The target was a bacterial DUF5615 domain-containing protein.

Target sequence: MRFLVDAQLPPALARWLDVQGHEAKHVVDLDMAAASDASIWSRASEERAVIVTKDEDFAVWRTAVDGPVPVIVWLRFGNTRRSELLRRFEVLLPQIMSAMDAGETLIEIE

Starting antibody Fv, numbered sequentially along each chain: VH: EVQLVESGGGLVQPGGSLRLSCAASGFTLSKNAMTWVRQAPGKGLEWVSVIGLGDKTYYADSVKGRFTISRHNSKNTLFLQMNSLRAEDTAVYYCARLKSLFELDVWGQGTTVTVSS VL: DIQMTQSPSSLSASVGDRVTITCRASQSIDDFLNWYQQKPGKAPKLLIFAADNLQTGAPSRFSGSGSGTDFTLTISSLQPEDFATYYCQQFHQAPTLTFGQGTKLEIK

Folding the sequences together gives this model.
């Protein structure tokens, strides 16, 4: 899988996904740390990457676009320590992968 | 019982090569990220290399281009091929298992590499 | 490059003392810090992960705290088996891992 991790999430999440055998970049790795949500969307569409984000805007934008959209993993953990975010993502990754394999294009995690 | 056992250390001349092995038992090595960490005599710990799932590899700048991390799944064994060895590579070499918070939860006992004329 | 500086480099203490060891990062590393204990002639052993989580099997007298740039490891009542060298390790720049230079704790 190819992942693009949004600026609000820690770079270590992308690093962990990469170590797990996926292809993962954090926006800071692409010199996009200040990039708009539109730029992140465009980059993910070009690369056929899954967007990992805390931002509900990506979920909203899916409904406004005709044609194929990037898969969105939307983390709704609230105010969570950054290390706890990594740990919870690790626990849930098998279910996230299974949902994507089943054709889901918005995977919402609470 | 989860265990890691390093071997293959020894005395080698500068410019020489050496291959370290790390045998894993009690877990499947190919389903875990694995790392090498070294400790020069009287010095602290220094990260050397990581191998991830799908055999993605990462190296410290000090060893990049000279060292190669690899593994053999059927033997449940991790390797470190060390080429173009230098005096500053003299250390005890540990293998360790890497977890999701990049903590090293299981370590081997270490194997000693000495690079001298 | 993130540098990790431990303080003090060494200290002497008596059994029963409260001991505090610090680790400072050159830039913010969130709570992305692990602590290890190493006894002479032995491999390091994981003690605390993610700043303040005690590893299974580690004694409850050990605790960690901090975030950002300043972290502490505390031993509430020093025991004879706690005389060792302690290392912090950051993972903010994973898979690049950086260890502090170590703090040697000696018996007084």
């Amino acid at each position: 899988m190819r992942f693009l991790v949004d600026a609000q999430l820690p770079p270590a999440l992308a690093r962990w996904l990469d170590v797990q055998g996926h292809e993962a970049k954090h926006v800071v790795d692409l010199d996009m740390a200040a990039a708009s949500d539109a730029s992140i969307w465009s980059r993910a569409s070009e690369e056929r990457a899954v967007i990992v984000t805390k931002d509900e805007d990506f979920a909203v934008w899916r409904t406004a676009v005709d044609g194929p959209v990037p898969v969105i993993v939307w983390l709704r953990f609230g105010n969570t320590r950054r290390s706890e975010l990594l740990r919870r993502f690790e626990v849930l990754l098998p279910q996230i992968m299974s949902a994507m394999d089943a054709g889901e294009t918005l995977i919402e995690i609470e | 019982e989860v265990q890691l056992v390093e071997s293959g250390g020894g005395l080698v001349q500068p410019g020489g090569s050496l291959r370290l092995s790390c045998a894993a038992s009690g877990f499947t090595l190919s389903k875990n990220a694995m790392t090498w960490v070294r400790q020069a005599p009287g010095k602290g710990l220094e990260w050397v290399s990581v191998i991830g799932l799908g055999d993605k590899t990462y190296y410290a700048d000090s060893v990049k281009g000279r060292f190669t991390i690899s593994r053999h799944n059927s033997k449940n064994t991790l390797f470190l091929q060390m080429n173009s060895l230098r005096a500053e590579d003299t250390a005890v070499y540990y293998c360790a298992r890497l977890k999701s918070l990049f903590e090293l939860d299981v370590w081997g006992q270490g194997t000693t590499v000495t690079v001298s004329s | 490059d993130i540098q990790m500086t431990q303080s003090p480099s060494s200290l002497s203490a008596s059994v029963g003392d409260r001991v505090t060891i610090t680790c400072r990062a050159s830039q913010s590393i969130d709570d992305f810090l692990n602590w290890y204990q190493q006894k002479p002639g032995k491999a390091p052993k994981l003690l605390i992960f993610a700043a303040d989580n005690l590893q299974t099997g580690a004694p409850s007298r050990f605790s960690g705290s901090g975030s950002g740039t300043d972290f502490t490891l505390t031993i509430s009542s020093l025991q004879p088996e706690d005389f060792a060298t302690y290392y912090c390790q950051q993972f903010h720049q994973a898979p690049t891992l950086t260890f502090g230079q170590g703090t040697k704790l000696e018996i007084k």

All structures and effects on binding described here were a computational model's best guesses, not measurements.

## Variant 1: light-chain F49D

For the light-chain F49D variant, binding was expected to be stronger than that of the parent sequence, here the starting antibody. The phenylalanine at this framework position had no stable contact with the target, whereas aspartate formed a salt bridge with R87 on a target helix. Giving that positive charge a partner probably explained the gain, and F49D was carried forward.

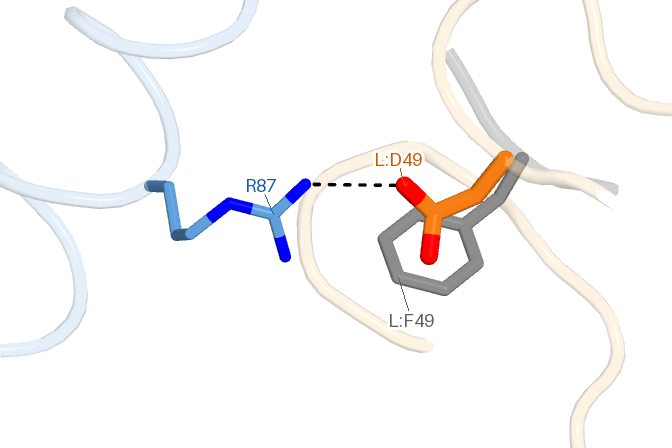
Light-chain F49D beside target R87, with the old side chain in gray, the new one in orange and the target in blue. The close-ups each come from a single predicted structure, whose polar contacts are dashed; the description keeps to bonds found in a majority of the models.

## Variant 2: heavy-chain Y58N

Introducing heavy-chain Y58N was predicted to leave binding about the same. In CDR-H2, tyrosine had hydrogen-bonded to target D18 and rested against target V19. The shorter asparagine did neither, but a backbone hydrogen bond appeared between heavy-chain L53 and target G21 and may have offset the loss. The parent sequence kept its tyrosine.

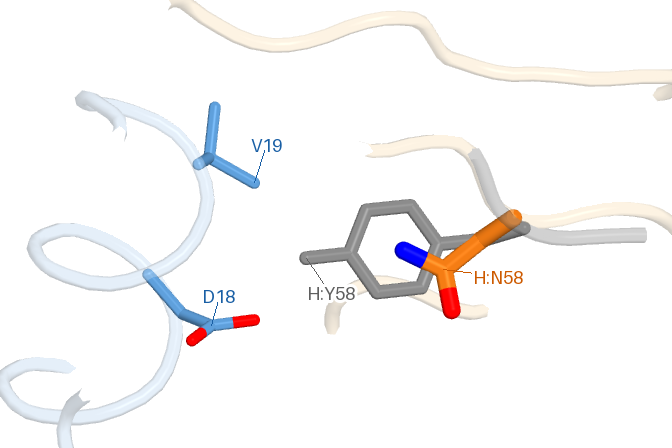
Heavy-chain Y58N with target D18 and V19.

## Variant 3: heavy-chain K99G

Once heavy-chain K99G was introduced, the modelled interaction persisted at about the same strength. This CDR-H3 lysine had only grazed target W16 and E90, so there was presumably little to lose. Glycine made no lasting contact, although heavy-chain F102 now reached target V19. The change was not kept.

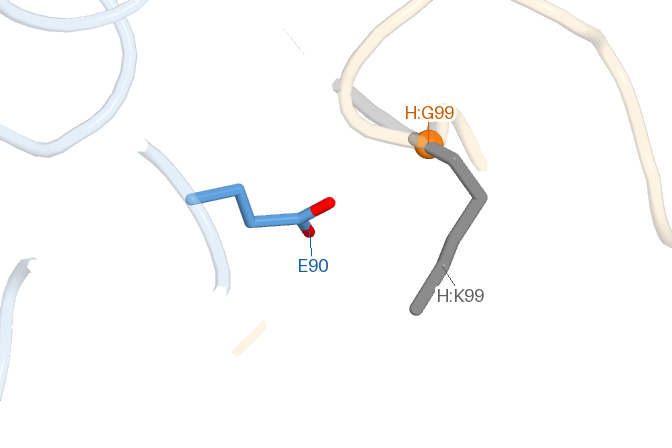
Heavy-chain K99G near target E90.

## Variant 4: heavy-chain S100G

With heavy-chain S100G, affinity was predicted to increase. The CDR-H3 serine had lain against target W16 and E90 and hydrogen-bonded to the latter, while glycine bonded to target W16 through its backbone. Heavy-chain L101 traded target S83 for W16, and heavy-chain F102 gained contact with target V19.

Removing a polar hydroxyl may have let the loop settle more favorably against these nonpolar helix residues, outweighing the lost bond. S100G joined the parent sequence.

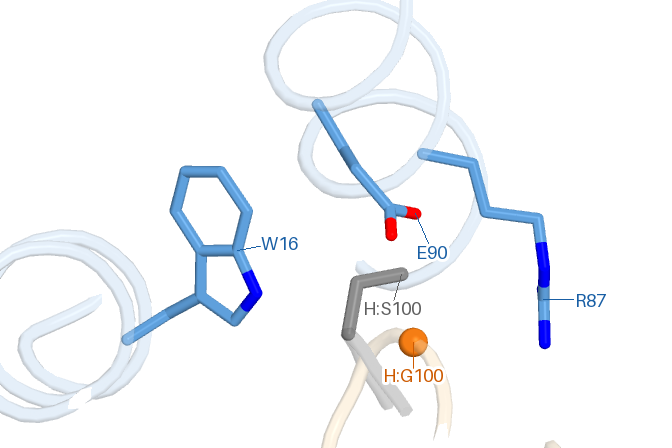
Heavy-chain S100G among target W16, R87 and E90.

## Variant 5: light-chain D30V

Light-chain D30V was classed as affinity-lowering in the predictions. The CDR-L1 aspartate had both leaned on target R82 and formed a salt bridge with it. Valine preserved the touch but had no charge, which suggested that the electrostatic pairing was what mattered here. Aspartate stayed.

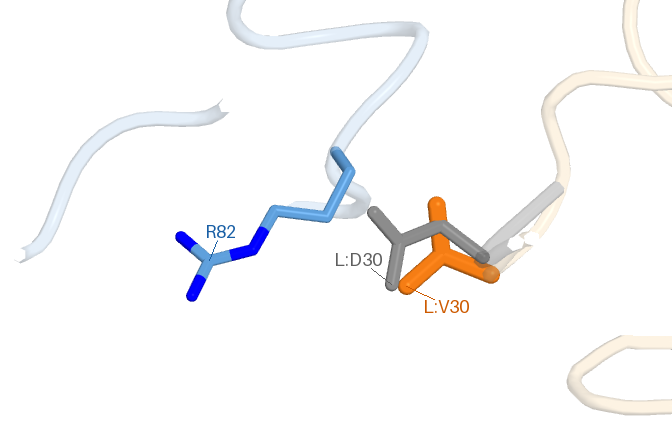
Light-chain D30V beside target R82.

## Variant 6: light-chain F32W

For the light-chain F32W variant, binding was expected to be far weaker than the parent sequence's. Phenylalanine in CDR-L1 had nestled among target P10, A12, R82, S83 and L86. Tryptophan picked up target P11 but lost S83 and L86.

The effects reached the heavy chain, where G100 and L101 lost their contacts with target W16, and F102 left target V19. New contacts from heavy-chain K56 to target G21 and from heavy-chain L101 to target S83 did not compensate. The larger ring probably fitted poorly and shifted the wider interface, and the change was discarded.

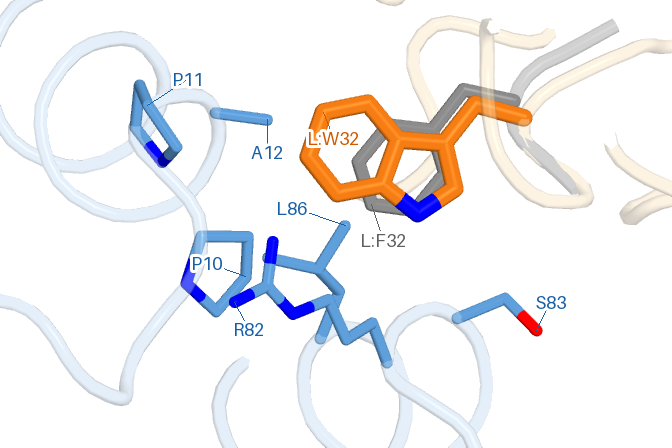
Light-chain F32W among target P10, P11, A12, R82, S83 and L86.

## Variant 7: heavy-chain L101F

Introducing heavy-chain L101F left predicted binding essentially intact. The CDR-H3 leucine had touched target W16, L86 and R87, while phenylalanine retained W16 and L86 and exchanged R87 for target L13 and E90. Either hydrophobic side chain seemed able to cover this patch, with no clear reward for extra bulk. Leucine remained in the parent sequence.

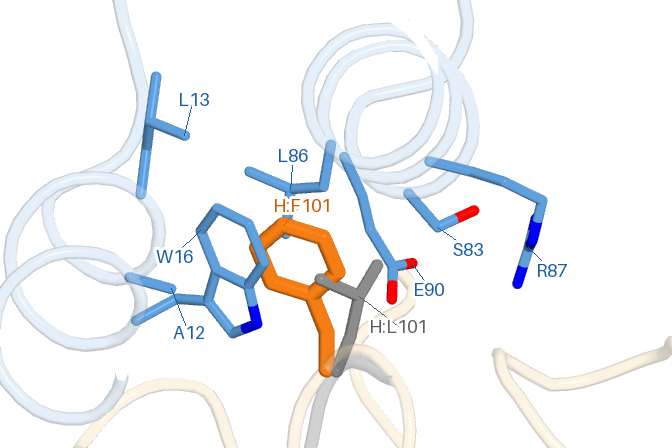
Heavy-chain L101F with target A12, L13, W16, S83, L86, R87 and E90.

## Variant 8: heavy-chain G100R/light-chain A50F

Once heavy-chain G100R/light-chain A50F was introduced, the modelled interaction weakened. Arginine kept the backbone bond to target W16 and added a salt bridge with target E90, which heavy-chain L101 also now touched. In CDR-L2, phenylalanine lay against target S83, L86 and R87, but alanine's backbone bond to target R81 was gone.

Light-chain D49 also lost its salt bridge with target R87, and light-chain D31 its bond to the backbone of target S83. The added bulk may have displaced more useful interactions than it created, though neither change could be blamed alone. Both were dropped.

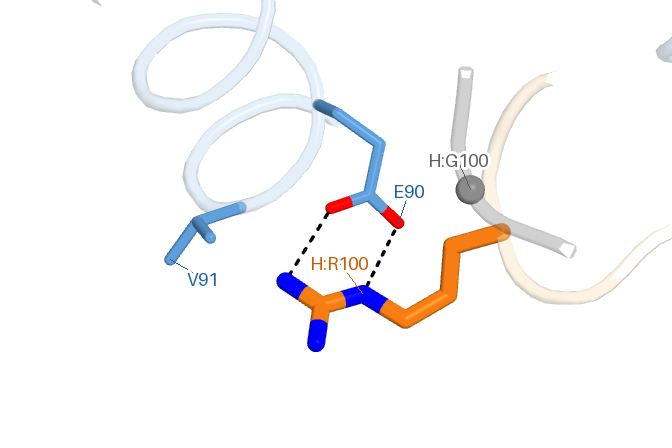
Heavy-chain G100R with target E90 and V91.

## Variant 9: light-chain A51D

With light-chain A51D, affinity was predicted to stay roughly where it was. Both alanine and aspartate at this CDR-L2 position merely brushed target R81. No salt bridge formed, so placing an acid near an arginine was apparently not enough without suitable geometry. The parent sequence was unchanged.

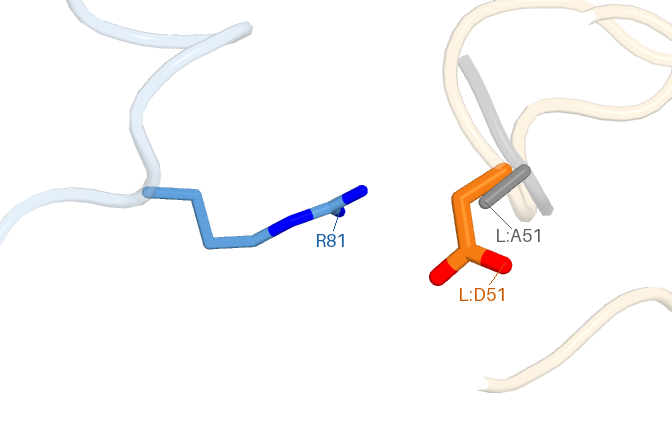
Light-chain A51D near target R81.

## Variant 10: heavy-chain F102G

Heavy-chain F102G was computed to be affinity-lowering. The CDR-H3 phenylalanine had covered target R15, W16 and V19 along one helix, and glycine held none of them. Light-chain P95 came into contact with target V19, but this apparently could not replace the surface buried by the ring. Phenylalanine was retained.

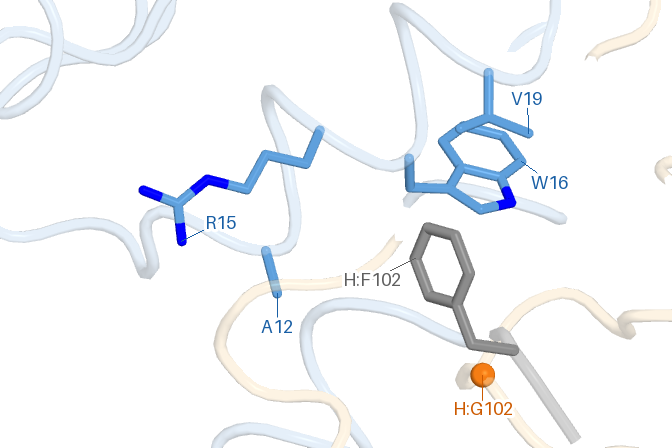
Heavy-chain F102G facing target A12, R15, W16 and V19.

## Variant 11: heavy-chain L101H/F102L

For the heavy-chain L101H/F102L variant, expected binding was much weaker than the parent sequence's. Histidine stayed against target L86 and R87 and hydrogen-bonded to R87 and the backbone of target S83, but lost the contact with target W16. Leucine at heavy-chain position 102 touched only target W16, leaving R15 and V19, and light-chain F32 separated from target L86.

The new polar bonds probably did not repay the loss of hydrophobic packing, although the two changes were not assessed separately. Neither was kept.

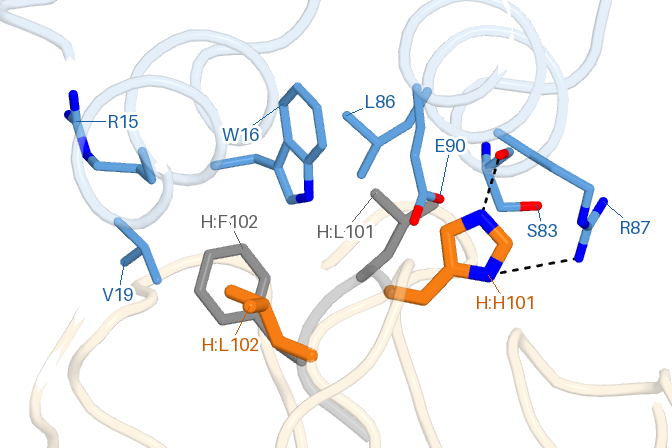
Heavy-chain L101H/F102L with target R15, W16, V19, S83, L86, R87 and E90.

## Variant 12: heavy-chain G100V

Introducing heavy-chain G100V was predicted to raise binding. Where glycine had offered a backbone bond to target W16, valine pressed against target W16, L86, R87 and E90. Heavy-chain L101 shifted from target W16 to S83, and heavy-chain K56 gained contact with target G21.

Glycine's earlier advantage over serine therefore seemed unlikely to reflect a simple lack of room. A compact nonpolar side chain probably suited this patch better than either a hydroxyl or an empty space. G100V entered the parent sequence.

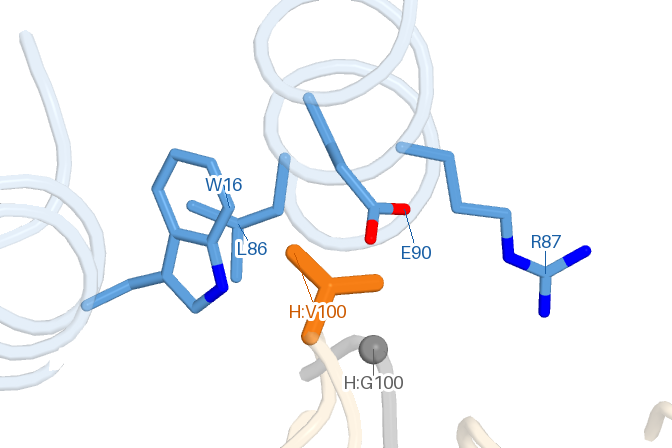
Heavy-chain G100V among target W16, L86, R87 and E90.

## Variant 13: heavy-chain F102V

Once heavy-chain F102V was introduced, the computed interaction weakened. Like glycine before it, valine lost the ring's contacts with target R15, W16 and V19. Light-chain P95 moved from target R15 to V19, and the salt bridge between light-chain D30 and target R82 broke. This position appeared to need reach as well as hydrophobicity, and phenylalanine stayed.

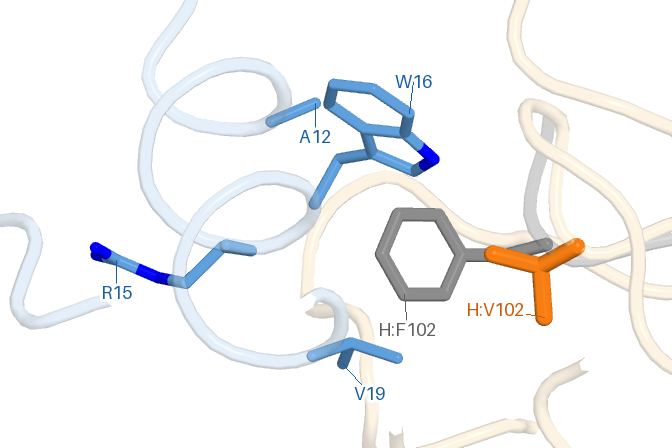
Heavy-chain F102V facing target A12, R15, W16 and V19.

## Variant 14: light-chain D31F/A94L

With light-chain D31F/A94L, affinity was expected to increase. The CDR-L1 aspartate had formed a salt bridge with target R81 and hydrogen bonds with target S83, whereas phenylalanine spread across target P10, R82, S83 and L86. In CDR-L3, leucine replaced alanine's backbone bond to target R15 with packing against target R15 and V19.

Heavy-chain K99 gained a salt bridge with target E90, and heavy-chain K56 a bond to the backbone of target D18. Meanwhile, heavy-chain Y58 lost its bond to target D18, heavy-chain F102 left target V19, and light-chain D30 kept only its salt bridge with target R82. Burying more nonpolar surface plausibly outweighed the losses, but the credit belonged to the pair. Both changes were carried forward.

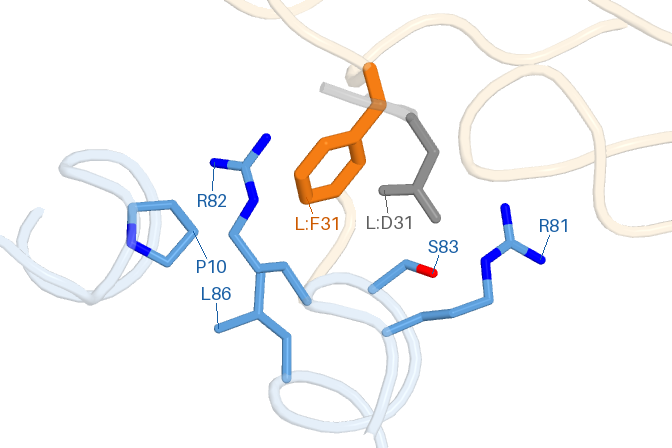
Light-chain D31F among target P10, R81, R82, S83 and L86.

## Variant 15: heavy-chain Y58L/light-chain D52R

Heavy-chain Y58L/light-chain D52R was predicted to be strongly affinity-lowering. Leucine lost tyrosine's contact with target V19. In CDR-L2, aspartate's salt bridge with target R81 gave way to an arginine lying against that same positive charge. Light-chain N53 gained hydrogen bonds to target R81 and S83, but heavy-chain K56 released target G21 and H22, and light-chain F31 left target L86.

Charge repulsion was a plausible cause, especially as heavy-chain Y58 had tolerated asparagine earlier. That was a different substitution in a different parent sequence, however, so it did not isolate the effect of light-chain D52R. The pair was discarded.

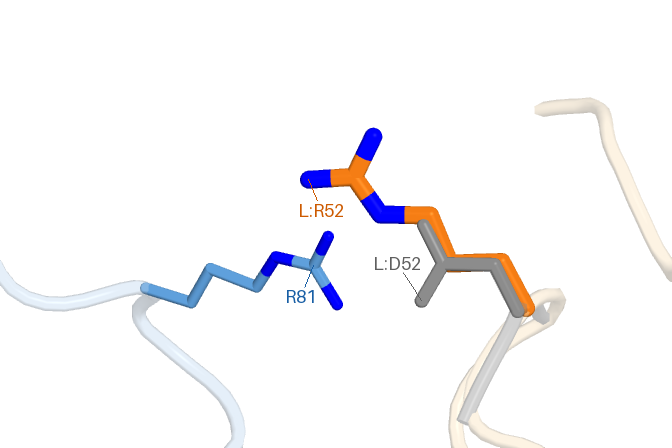
Light-chain D52R beside target R81.

## Variant 16: light-chain D30K/F32M

For the light-chain D30K/F32M variant, binding was expected to fall far below the parent sequence's. Lysine gave up the salt bridge with target R82 and only skimmed that residue and target P11. Methionine retained target P10 and A12 but, like tryptophan earlier, gained P11 and lost L86.

Contacts elsewhere were reshuffled: for example, heavy-chain Y58 regained its bond to target D18, while light-chain N53 left target R87 and light-chain F91 left target R15. The charge reversal and the loss of the ring may both have contributed. Neither change was adopted.

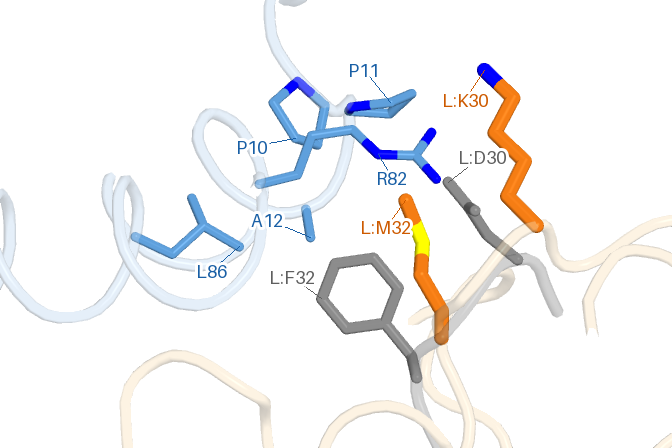
Light-chain D30K/F32M with target P10, P11, A12, R82 and L86.

## The final design

The best design was variant 14, which combined heavy-chain S100V, reached by way of glycine, with light-chain D31F/F49D/A94L. It was predicted to bind far better than the starting antibody, and its interface was modelled with confidence.

Final sequence: VH: EVQLVESGGGLVQPGGSLRLSCAASGFTLSKNAMTWVRQAPGKGLEWVSVIGLGDKTYYADSVKGRFTISRHNSKNTLFLQMNSLRAEDTAVYYCARLKVLFELDVWGQGTTVTVSS VL: DIQMTQSPSSLSASVGDRVTITCRASQSIDFFLNWYQQKPGKAPKLLIDAADNLQTGAPSRFSGSGSGTDFTLTISSLQPEDFATYYCQQFHQLPTLTFGQGTKLEIK

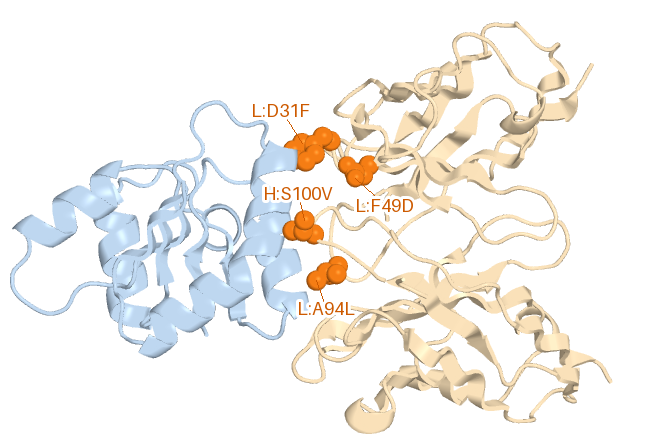
The final complex, with the target in pale blue, the antibody in pale orange and the side chains that differ from the start as orange spheres.

## What the target wanted from a binder

The predictions favored a hydrophobic center fitted to the target's helices. Heavy-chain position 100 did best with a compact valine against target W16 and L86, position 101 accepted leucine or phenylalanine, and position 102 preferred phenylalanine across target R15 and W16. Light-chain F32 spanned target P10, A12 and L86, and light-chain F31 and L94, favored as a pair, extended the nonpolar contact.

Around that center, the predictions favored complementary charges, with light-chain D30, D49 and D52 facing target R82, R87 and R81, respectively. They disfavored neutralizing light-chain D30, shrinking heavy-chain F102 and enlarging light-chain F32. Combinations also fared poorly when they placed positive side chains near target R81 or R82, made heavy-chain position 101 polar, or added bulk at both heavy-chain position 100 and light-chain position 50.